The target was a putative gamma-glutamylcyclotransferase from Flavobacteriaceae.

Target sequence: MHRNTATHHLFTYGTLQEKEVQLGVFSRLLGGYDDTLHGHRISDIKVAGLYPTLEPTHNPQDIIHGKVYVLTDDELKKADFYEGDAYERIEVGLLSGKKAWVYLAR

Starting minibinder sequence: SKKEEKELAKEGLEIIKEYGMSRASEILGFTEEEKKFFRKVHEKADNVKELKKDDEFISILIKNMKKIKEQ

Folding the sequences together gives this model.
Amino acid sequence: MHRNTATHHLFTYGTLQEKEVQLGVFSRLLGGYDDTLHGHRISDIKVAGLYPTLEPTHNPQDIIHGKVYVLTDDELKKADFYEGDAYERIEVGLLSGKKAWVYLAR
Amino acid sequence: SKKEEKELAKEGLEIIKEYGMSRASEILGFTEEEKKFFRKVHEKADNVKELKKDDEFISILIKNMKKIKEQ
Repeated sequence: MHRNTATHHLFTYGTLQEKEVQLGVFSRLLGGYDDTLHGHRISDIKVAGLYPTLEPTHNPQDIIHGKVYVLTDDELKKADFYEGDAYERIEVGLLSGKKAWVYLAR
Repeated sequence: SKKEEKELAKEGLEIIKEYGMSRASEILGFTEEEKKFFRKVHEKADNVKELKKDDEFISILIKNMKKIKEQ
């Protein structure tokens, strides 16, 4: 039981999966695993006209494939800074049964 | 002028705060070498206030803001 090392699961569908980004943001490569977010789709609306976001659909056949990374409290703060104020994070349930954070347009 | 450069730096930092370093570097047209430098600076910074203390970073930011304004 580690009081100072709370763990967070982050479901990713974009650039946080890239090794170069992980090194710049977290100073390490993250070991992730595949998972699936149901009831969501990538939105037709783009942040700054270019960058993806997702939206709920309430249709379980709508799925997003992504990767889950395990982060510390400090690492989640760094991810928040990386994503910027245009994105917010919410907690969702994944196919695996795990709860995870995901970023979407505010 | 120095006043204009201060305002350009402020504008660039607001873009970084809104979209994050990676997306802002694309929006602002940074070269690949400048992106590598920014990744190193981002590794050491937790917020925009820390970024503005790095004179080399701010100089590069101002340069790219000027280039964007001329287009």

None of these binders was made or assayed, so all structures and binding effects are predictions.

The first variant combined the binder edits E18->S and E26->L and was predicted to bind far worse than the starting design. In the binder's first helix, E18 had formed backbone hydrogen bonds with target D85 and A86, although its charge lay close to the like charge of D85. In the second helix, E26 had hydrogen-bonded to target Y51, which a leucine side chain cannot do. The variant could not be placed reliably on the target, and the effects of the two edits could not be separated.

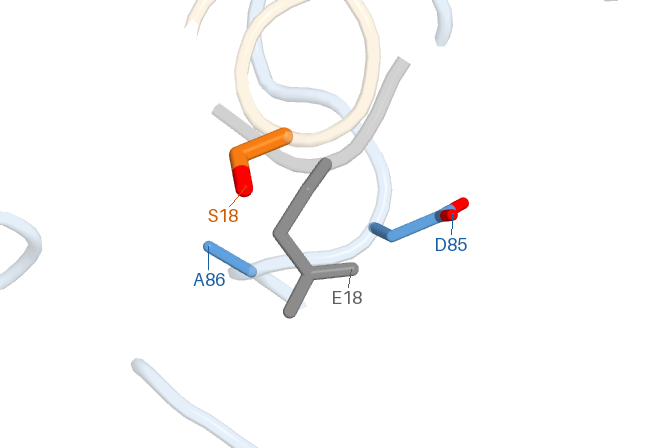
The E18->S edit near target D85 and A86, with the old side chain in gray, the new one in orange and target residues in blue. These views use one predicted model apiece and draw its polar contacts as dashes; some don't hold up in repeat predictions, and the text doesn't count them.

The single edit E26->K gave a poorer predicted binder than the starting design, which remained the current lead. Glutamate can accept a hydrogen bond from the hydroxyl of target Y51, whereas lysine offers a positively charged donor. That exchange may have caused the decline, although no dependable complex emerged to show where the lysine would lie.

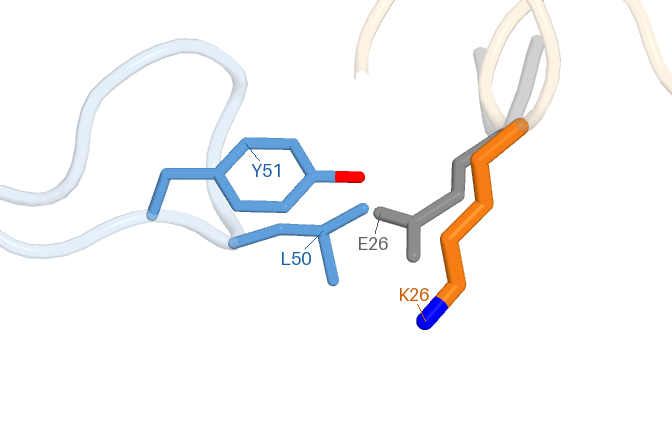
The E26->K edit beside target L50 and Y51.

Pairing E26->K with I27->Y was also expected to hurt. Binder I27 had rested against target Y51, so this variant altered two neighbouring contacts with the same tyrosine. Its binding mode was uncertain, and the larger aromatic side chain at position 27 did not make up for the lysine.

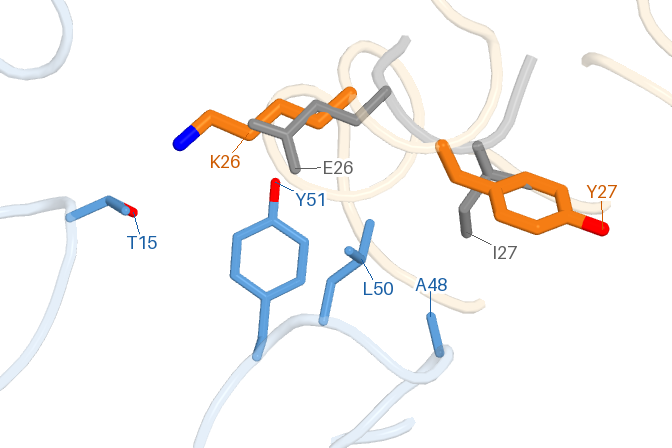
The E26->K and I27->Y edits with target T15, A48, L50 and Y51.

A variant carrying E26->L and N47->I was predicted to bind much worse than the current lead. It again removed the group that bonded to target Y51, and it made hydrophobic a binder loop residue that had only grazed target F81. No convincing placement was found. Both variants containing L26 had fallen steeply, but each carried a second edit, so the leucine's share was unknown.

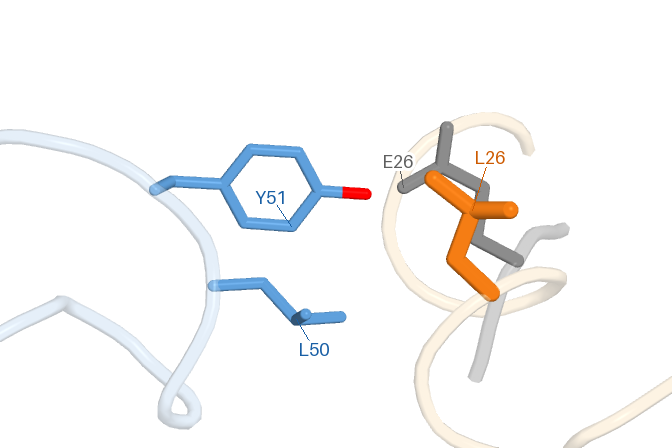
The E26->L edit next to target L50 and Y51.

On its own, E26->I was predicted to be harmful. Isoleucine cannot hydrogen-bond to target Y51 through its side chain, and its branching near the backbone suits a helix less well than glutamate does. The complex was not modelled with confidence. Taken with the lysine result, this suggested that neither a positive charge nor hydrophobic bulk could stand in for the glutamate in the starting design.

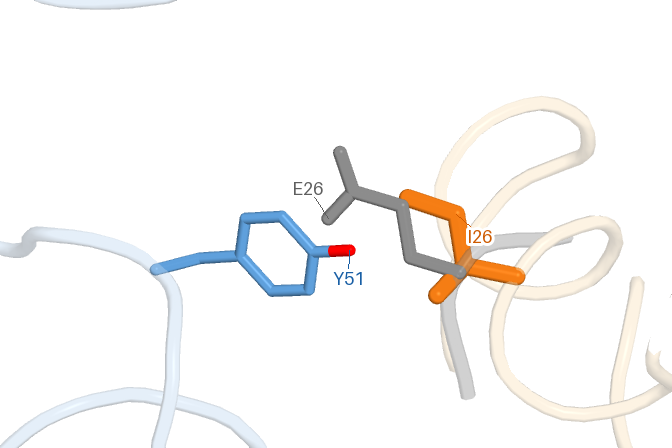
The E26->I edit alongside target Y51.

The edits R39->E and E43->A, both in the binder's third helix, together gave a better predicted binder. R39 had lain against target G24, which the new glutamate only brushed. E43 had made glancing contacts with target L23, G24, S27 and K78, and alanine kept all but the one with L23. These contacts did not explain the gain, though alanine's preference for helices may have contributed. Both edits were carried forward in the current lead.

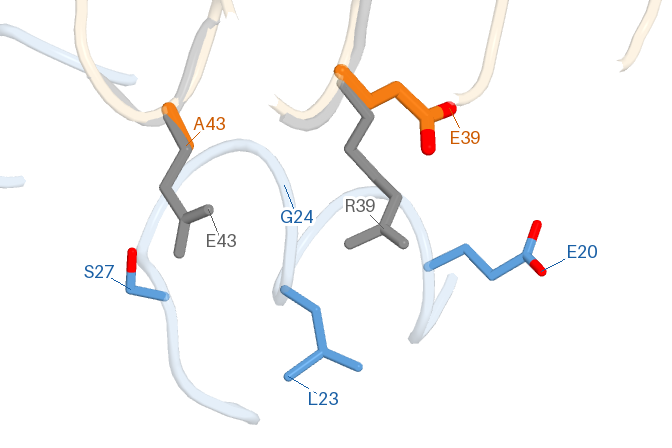
The R39->E and E43->A edits with target E20, L23, G24 and S27.

Against this lead, Y19->F with N47->R was expected to hurt greatly. Binder Y19, in the first helix, had nestled against target V47, A48 and A86, while binder N47 lay at the fringe of target F81. Phenylalanine kept the ring but lacked the hydroxyl, and arginine added a long, charged side chain to the loop. Without a trustworthy model of the complex, the loss could not be traced to either change.

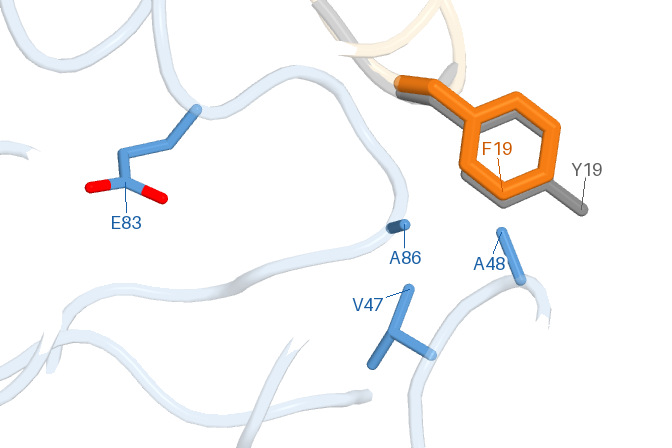
The Y19->F edit among target V47, A48, E83 and A86.

H42->F, in the third helix, was predicted to be helpful. The histidine had contacted target V25, F81 and Y82. The phenylalanine lay against target K78, F81 and Y82, and its backbone hydrogen-bonded to K78. A larger, nonpolar ring probably suited the two aromatic residues and the aliphatic stem of the lysine better than a polar imidazole did.

The effects spread beyond the edited position. Binder M21 gained packing and a backbone-to-backbone hydrogen bond with target Y82, and binder A43 settled against target G24. In exchange, the hydrogen bond from binder E26 to target Y51 and a salt bridge from binder D46 to target K78 disappeared. F42 joined E39 and A43 in the current lead.

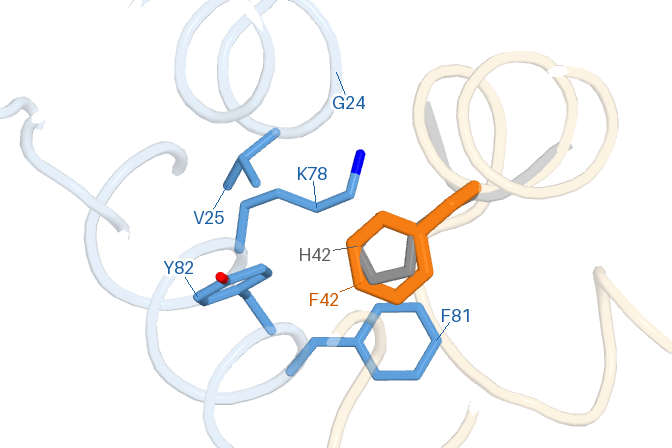
The H42->F edit with target G24, V25, K78, F81 and Y82.

The variant with K17->E and R23->K was a far poorer predicted binder. Position 17 kept its backbone hydrogen bond with target D85, but its salt bridge gave way to two negative charges in close proximity. At position 23, lysine preserved the packing with target Y51 and Y87 and the salt bridge with target E83, yet lost arginine's hydrogen bond to the E83 backbone. Binder V48 also came away from target F81. Repulsion and the missing bond were both plausible causes, though neither edit was tried alone.

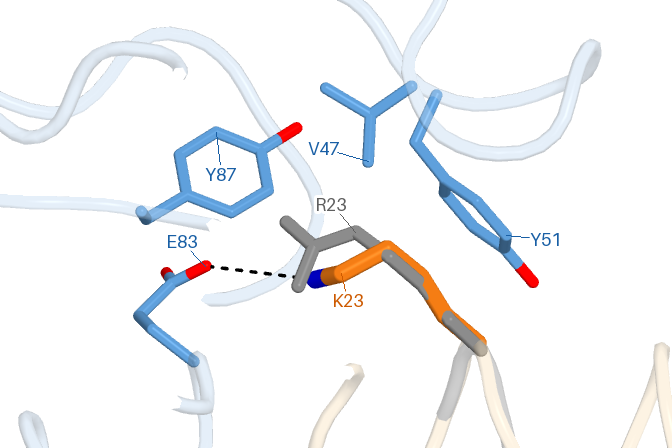
The R23->K edit near target V47, Y51, E83 and Y87.

G20->S, in the loop between the binder's first two helices, was predicted to be very harmful. The glycine had made only faint contact with target F81, Y82, E83 and G84, and the serine variant had no well-defined position on the target. Glycine needs little room and adopts backbone angles that other residues resist, so even a small side chain may have crowded the target or strained the turn.

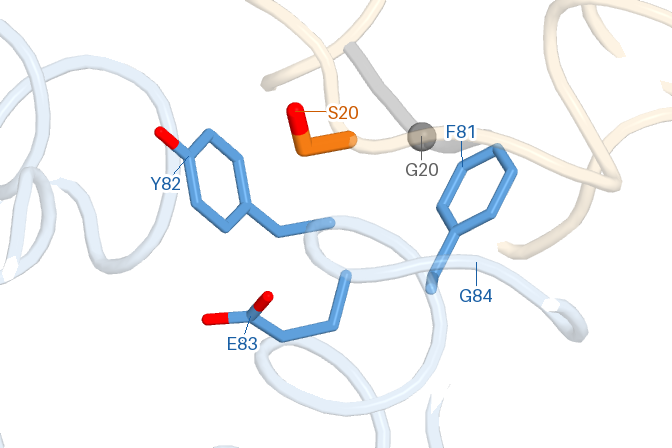
The G20->S variant laid onto the earlier design's pose, with target F81, Y82, E83 and G84.

With F42->Y, the design was predicted to bind far worse. Tyrosine still touched target F81 and formed a hydrogen bond to its backbone, but gave up phenylalanine's contacts with target K78 and Y82. Binder M21 lost its backbone bond with target Y82, and binder A43 lost its contacts with target G24 and K78. The return of the bond between binder E26 and target Y51 did not compensate. The added hydroxyl apparently could not be accommodated without shifting the ring and its neighbours.

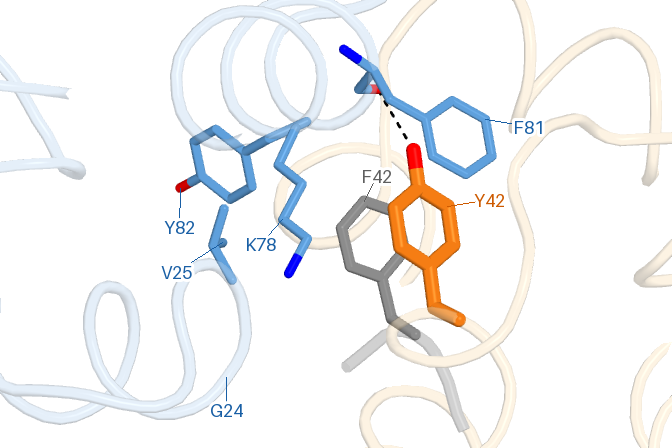
The F42->Y edit with target G24, V25, K78, F81 and Y82.

L51->S, in the binder's fourth helix, was expected to hurt severely. Leucine had provided a nonpolar surface for the ring of target F81, and the variant yielded no reliable complex. Serine was probably too short and too polar to cover that ring, and it may also have destabilized the helix.

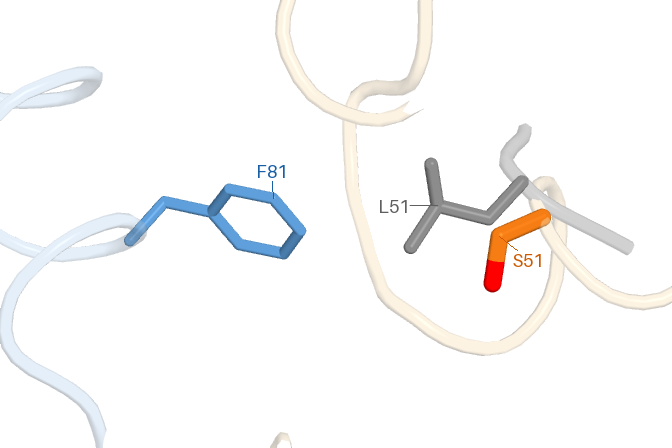
The L51->S edit beside target F81.

Combining Y19->I with I27->F produced a poorer predicted binder. In the current lead, Y19 leaned on target A86, whereas isoleucine merely skimmed target E83 and G84. Binder E18 also lost its packing with target D85. Position 27, which had no consistent contact in this lead, reached target L50 as phenylalanine. That new hydrophobic contact seemed insufficient to offset the losses along the first helix.

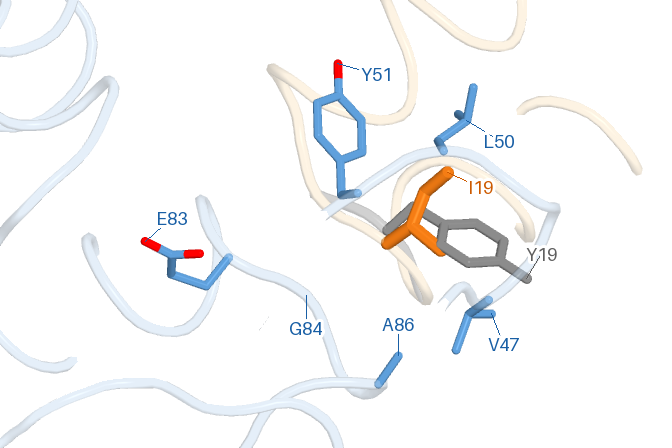
The Y19->I edit among target V47, L50, Y51, E83, G84 and A86.

The adjacent edits G20->H and M21->V were predicted to be highly harmful. Histidine put a ring where glycine had passed close to the target stretch from F81 to G84. Valine replaced the flexible methionine that had packed and formed a backbone bond with target Y82. No credible binding mode was obtained. The outcome fitted a need for glycine at position 20, although the valine could also have contributed.

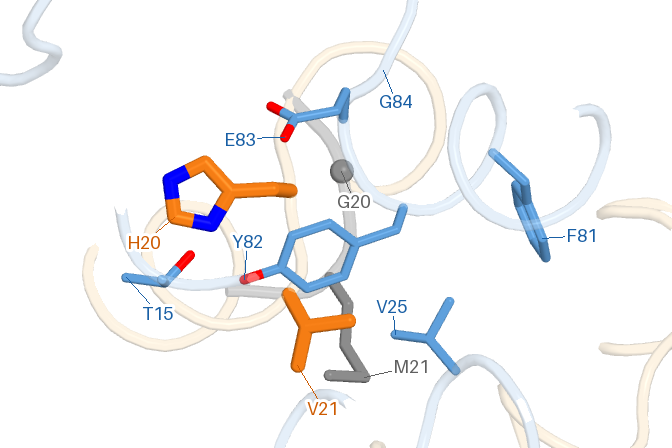
The variant with G20->H and M21->V laid onto the earlier design's pose, with target T15, V25, F81, Y82, E83 and G84.

A45->M, in the loop after the third helix, gave a design predicted to bind much worse. Both alanine and methionine hydrogen-bonded to target K78 through the backbone, so the longer side chain added no interaction. The contacts left the large decline unexplained.

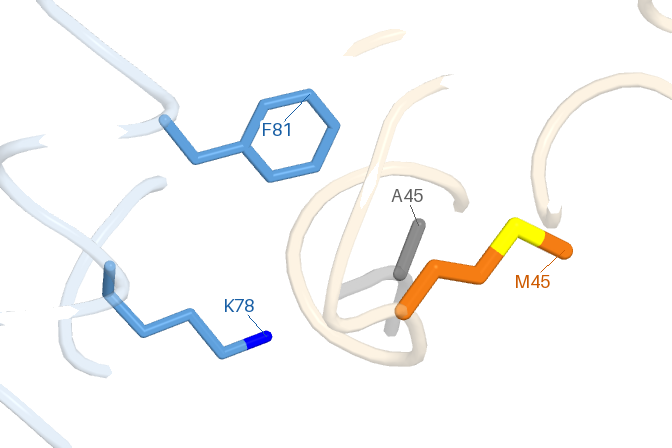
The A45->M edit near target K78 and F81.

Together, E39->R and A43->E were expected to help. Where E39 had scarcely reached target G24, arginine lay against target E20, a plausible neighbour for a positive side chain, although no salt bridge was modelled. E43 retained alanine's packing with target G24 and its backbone bond to target K78. It added a backbone-to-backbone bond with G24, along with packing and a hydrogen bond to target S27. Binder M21 also gained contact with target V21.

This variant became the current lead and restored both starting residues. The R39 and E43 pair had been the less favored one alongside H42 but was preferred alongside F42, which suggested that the phenylalanine changed how the third helix met the target.

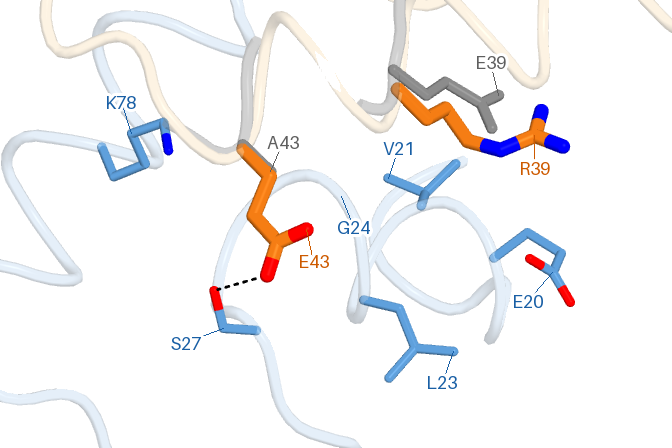
The E39->R and A43->E edits with target E20, V21, L23, G24, S27 and K78.

Relative to this lead, R39->G with D46->E made a much poorer predicted binder. Glycine removed the side chain that had met target E20 and introduced flexibility into a helix. The other edit lengthened an acidic loop residue that had only marginal contact with target F81. The variant's position on the target was unresolved, as was the contribution of each edit.

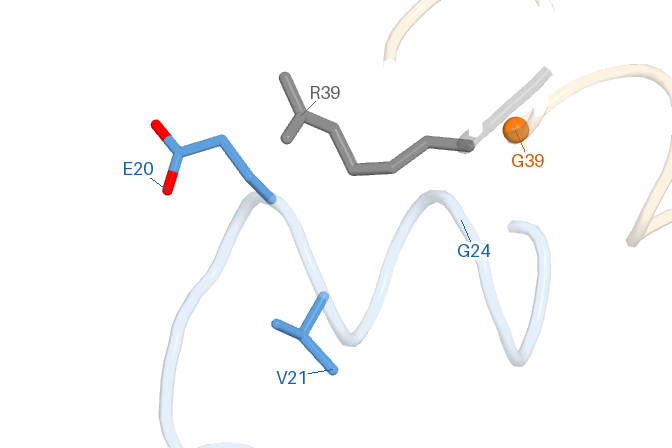
The R39->G edit near target E20, V21 and G24.

The combination of G20->Y and L51->K was predicted to bind far worse. It placed a bulky ring in the binder loop beside target F81 to G84, and a charge where leucine had covered target F81. No secure placement was found. Serine had already been poorly tolerated at each position, so either edit might have accounted for the decline.

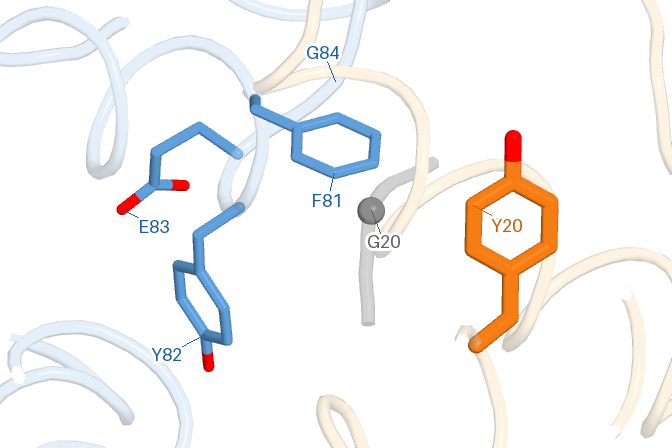
The G20->Y edit, with the variant laid onto the earlier design's pose beside target F81, Y82, E83 and G84.

I27->E with R39->Q was expected to hurt substantially. Isoleucine had lightly touched target A48, while glutamate found no steady partner. Glutamine exchanged arginine's packing with target E20 for a hydrogen bond to the E20 backbone and contact with target G24. Binder S22 moved its hydrogen bond from target Y82 to target Y51, binder Y19 lost target V47, and binder M21 lost target V21. The interface appeared to have shifted unfavorably, and the binder's more negative charge may also have been a poor match for a site with several acidic residues.

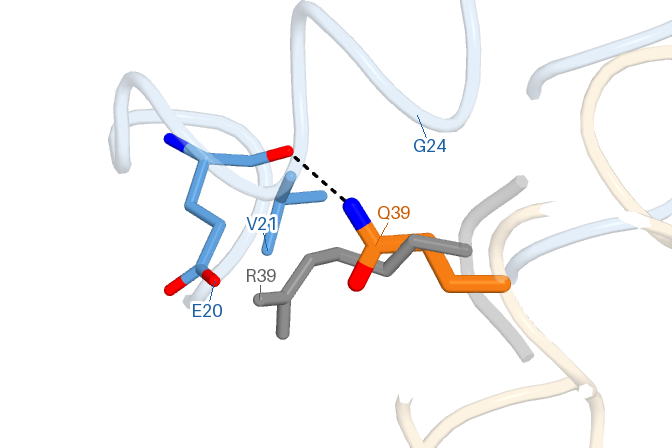
The R39->Q edit beside target E20, V21 and G24.

The best design overall was the variant that restored R39 and E43 while keeping F42. It differed from the starting design only by H42->F and was predicted to bind far better, with a confidently modelled interface.

Final sequence: SKKEEKELAKEGLEIIKEYGMSRASEILGFTEEEKKFFRKVFEKADNVKELKKDDEFISILIKNMKKIKEQ

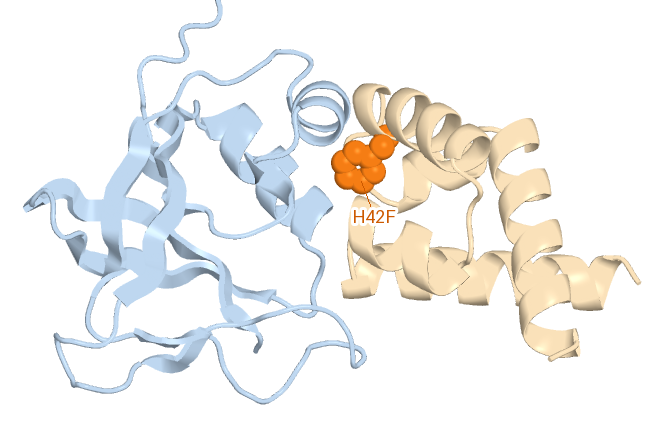
The final complex, with the target in pale blue, the binder in pale orange and the side chain changed by H42->F as orange spheres.

The predictions favored a binder that covered target F81 and Y82 with nonpolar side chains. Phenylalanine at binder position 42 was the clearest preference, ahead of both histidine and tyrosine. Around it, binder V48 and L51 covered target F81, while binder M21 and S22 met target Y82 through packing and hydrogen bonds. Glycine was favored at binder position 20, where the chain turned close to the target.

Polar and aromatic contacts surrounded this patch, although most were probed only through paired edits. Binder K17 and R23 supplied positive charges for target D85 and E83, and the backbone of binder K17 and E18 bonded to the target loop at D85 and A86. Binder Y19 lay across target V47, A48 and A86, and glutamate was preferred at binder position 26, beside target Y51. With F42 present, the predictions favored binder R39 against target E20 together with binder E43 against target G24 and S27, while the backbone at binder positions 42, 43 and 45 held target K78.

The predictions argued against adding a side chain at binder position 20, a hydroxyl on the ring at 42, a long residue such as methionine at 45, or a polar residue at 51. They also disfavored lysine or aliphatic residues at 26 and, less certainly, a negative charge at 17. A new hydrogen bond or hydrophobic contact was no assurance of better predicted binding when established contacts were lost elsewhere.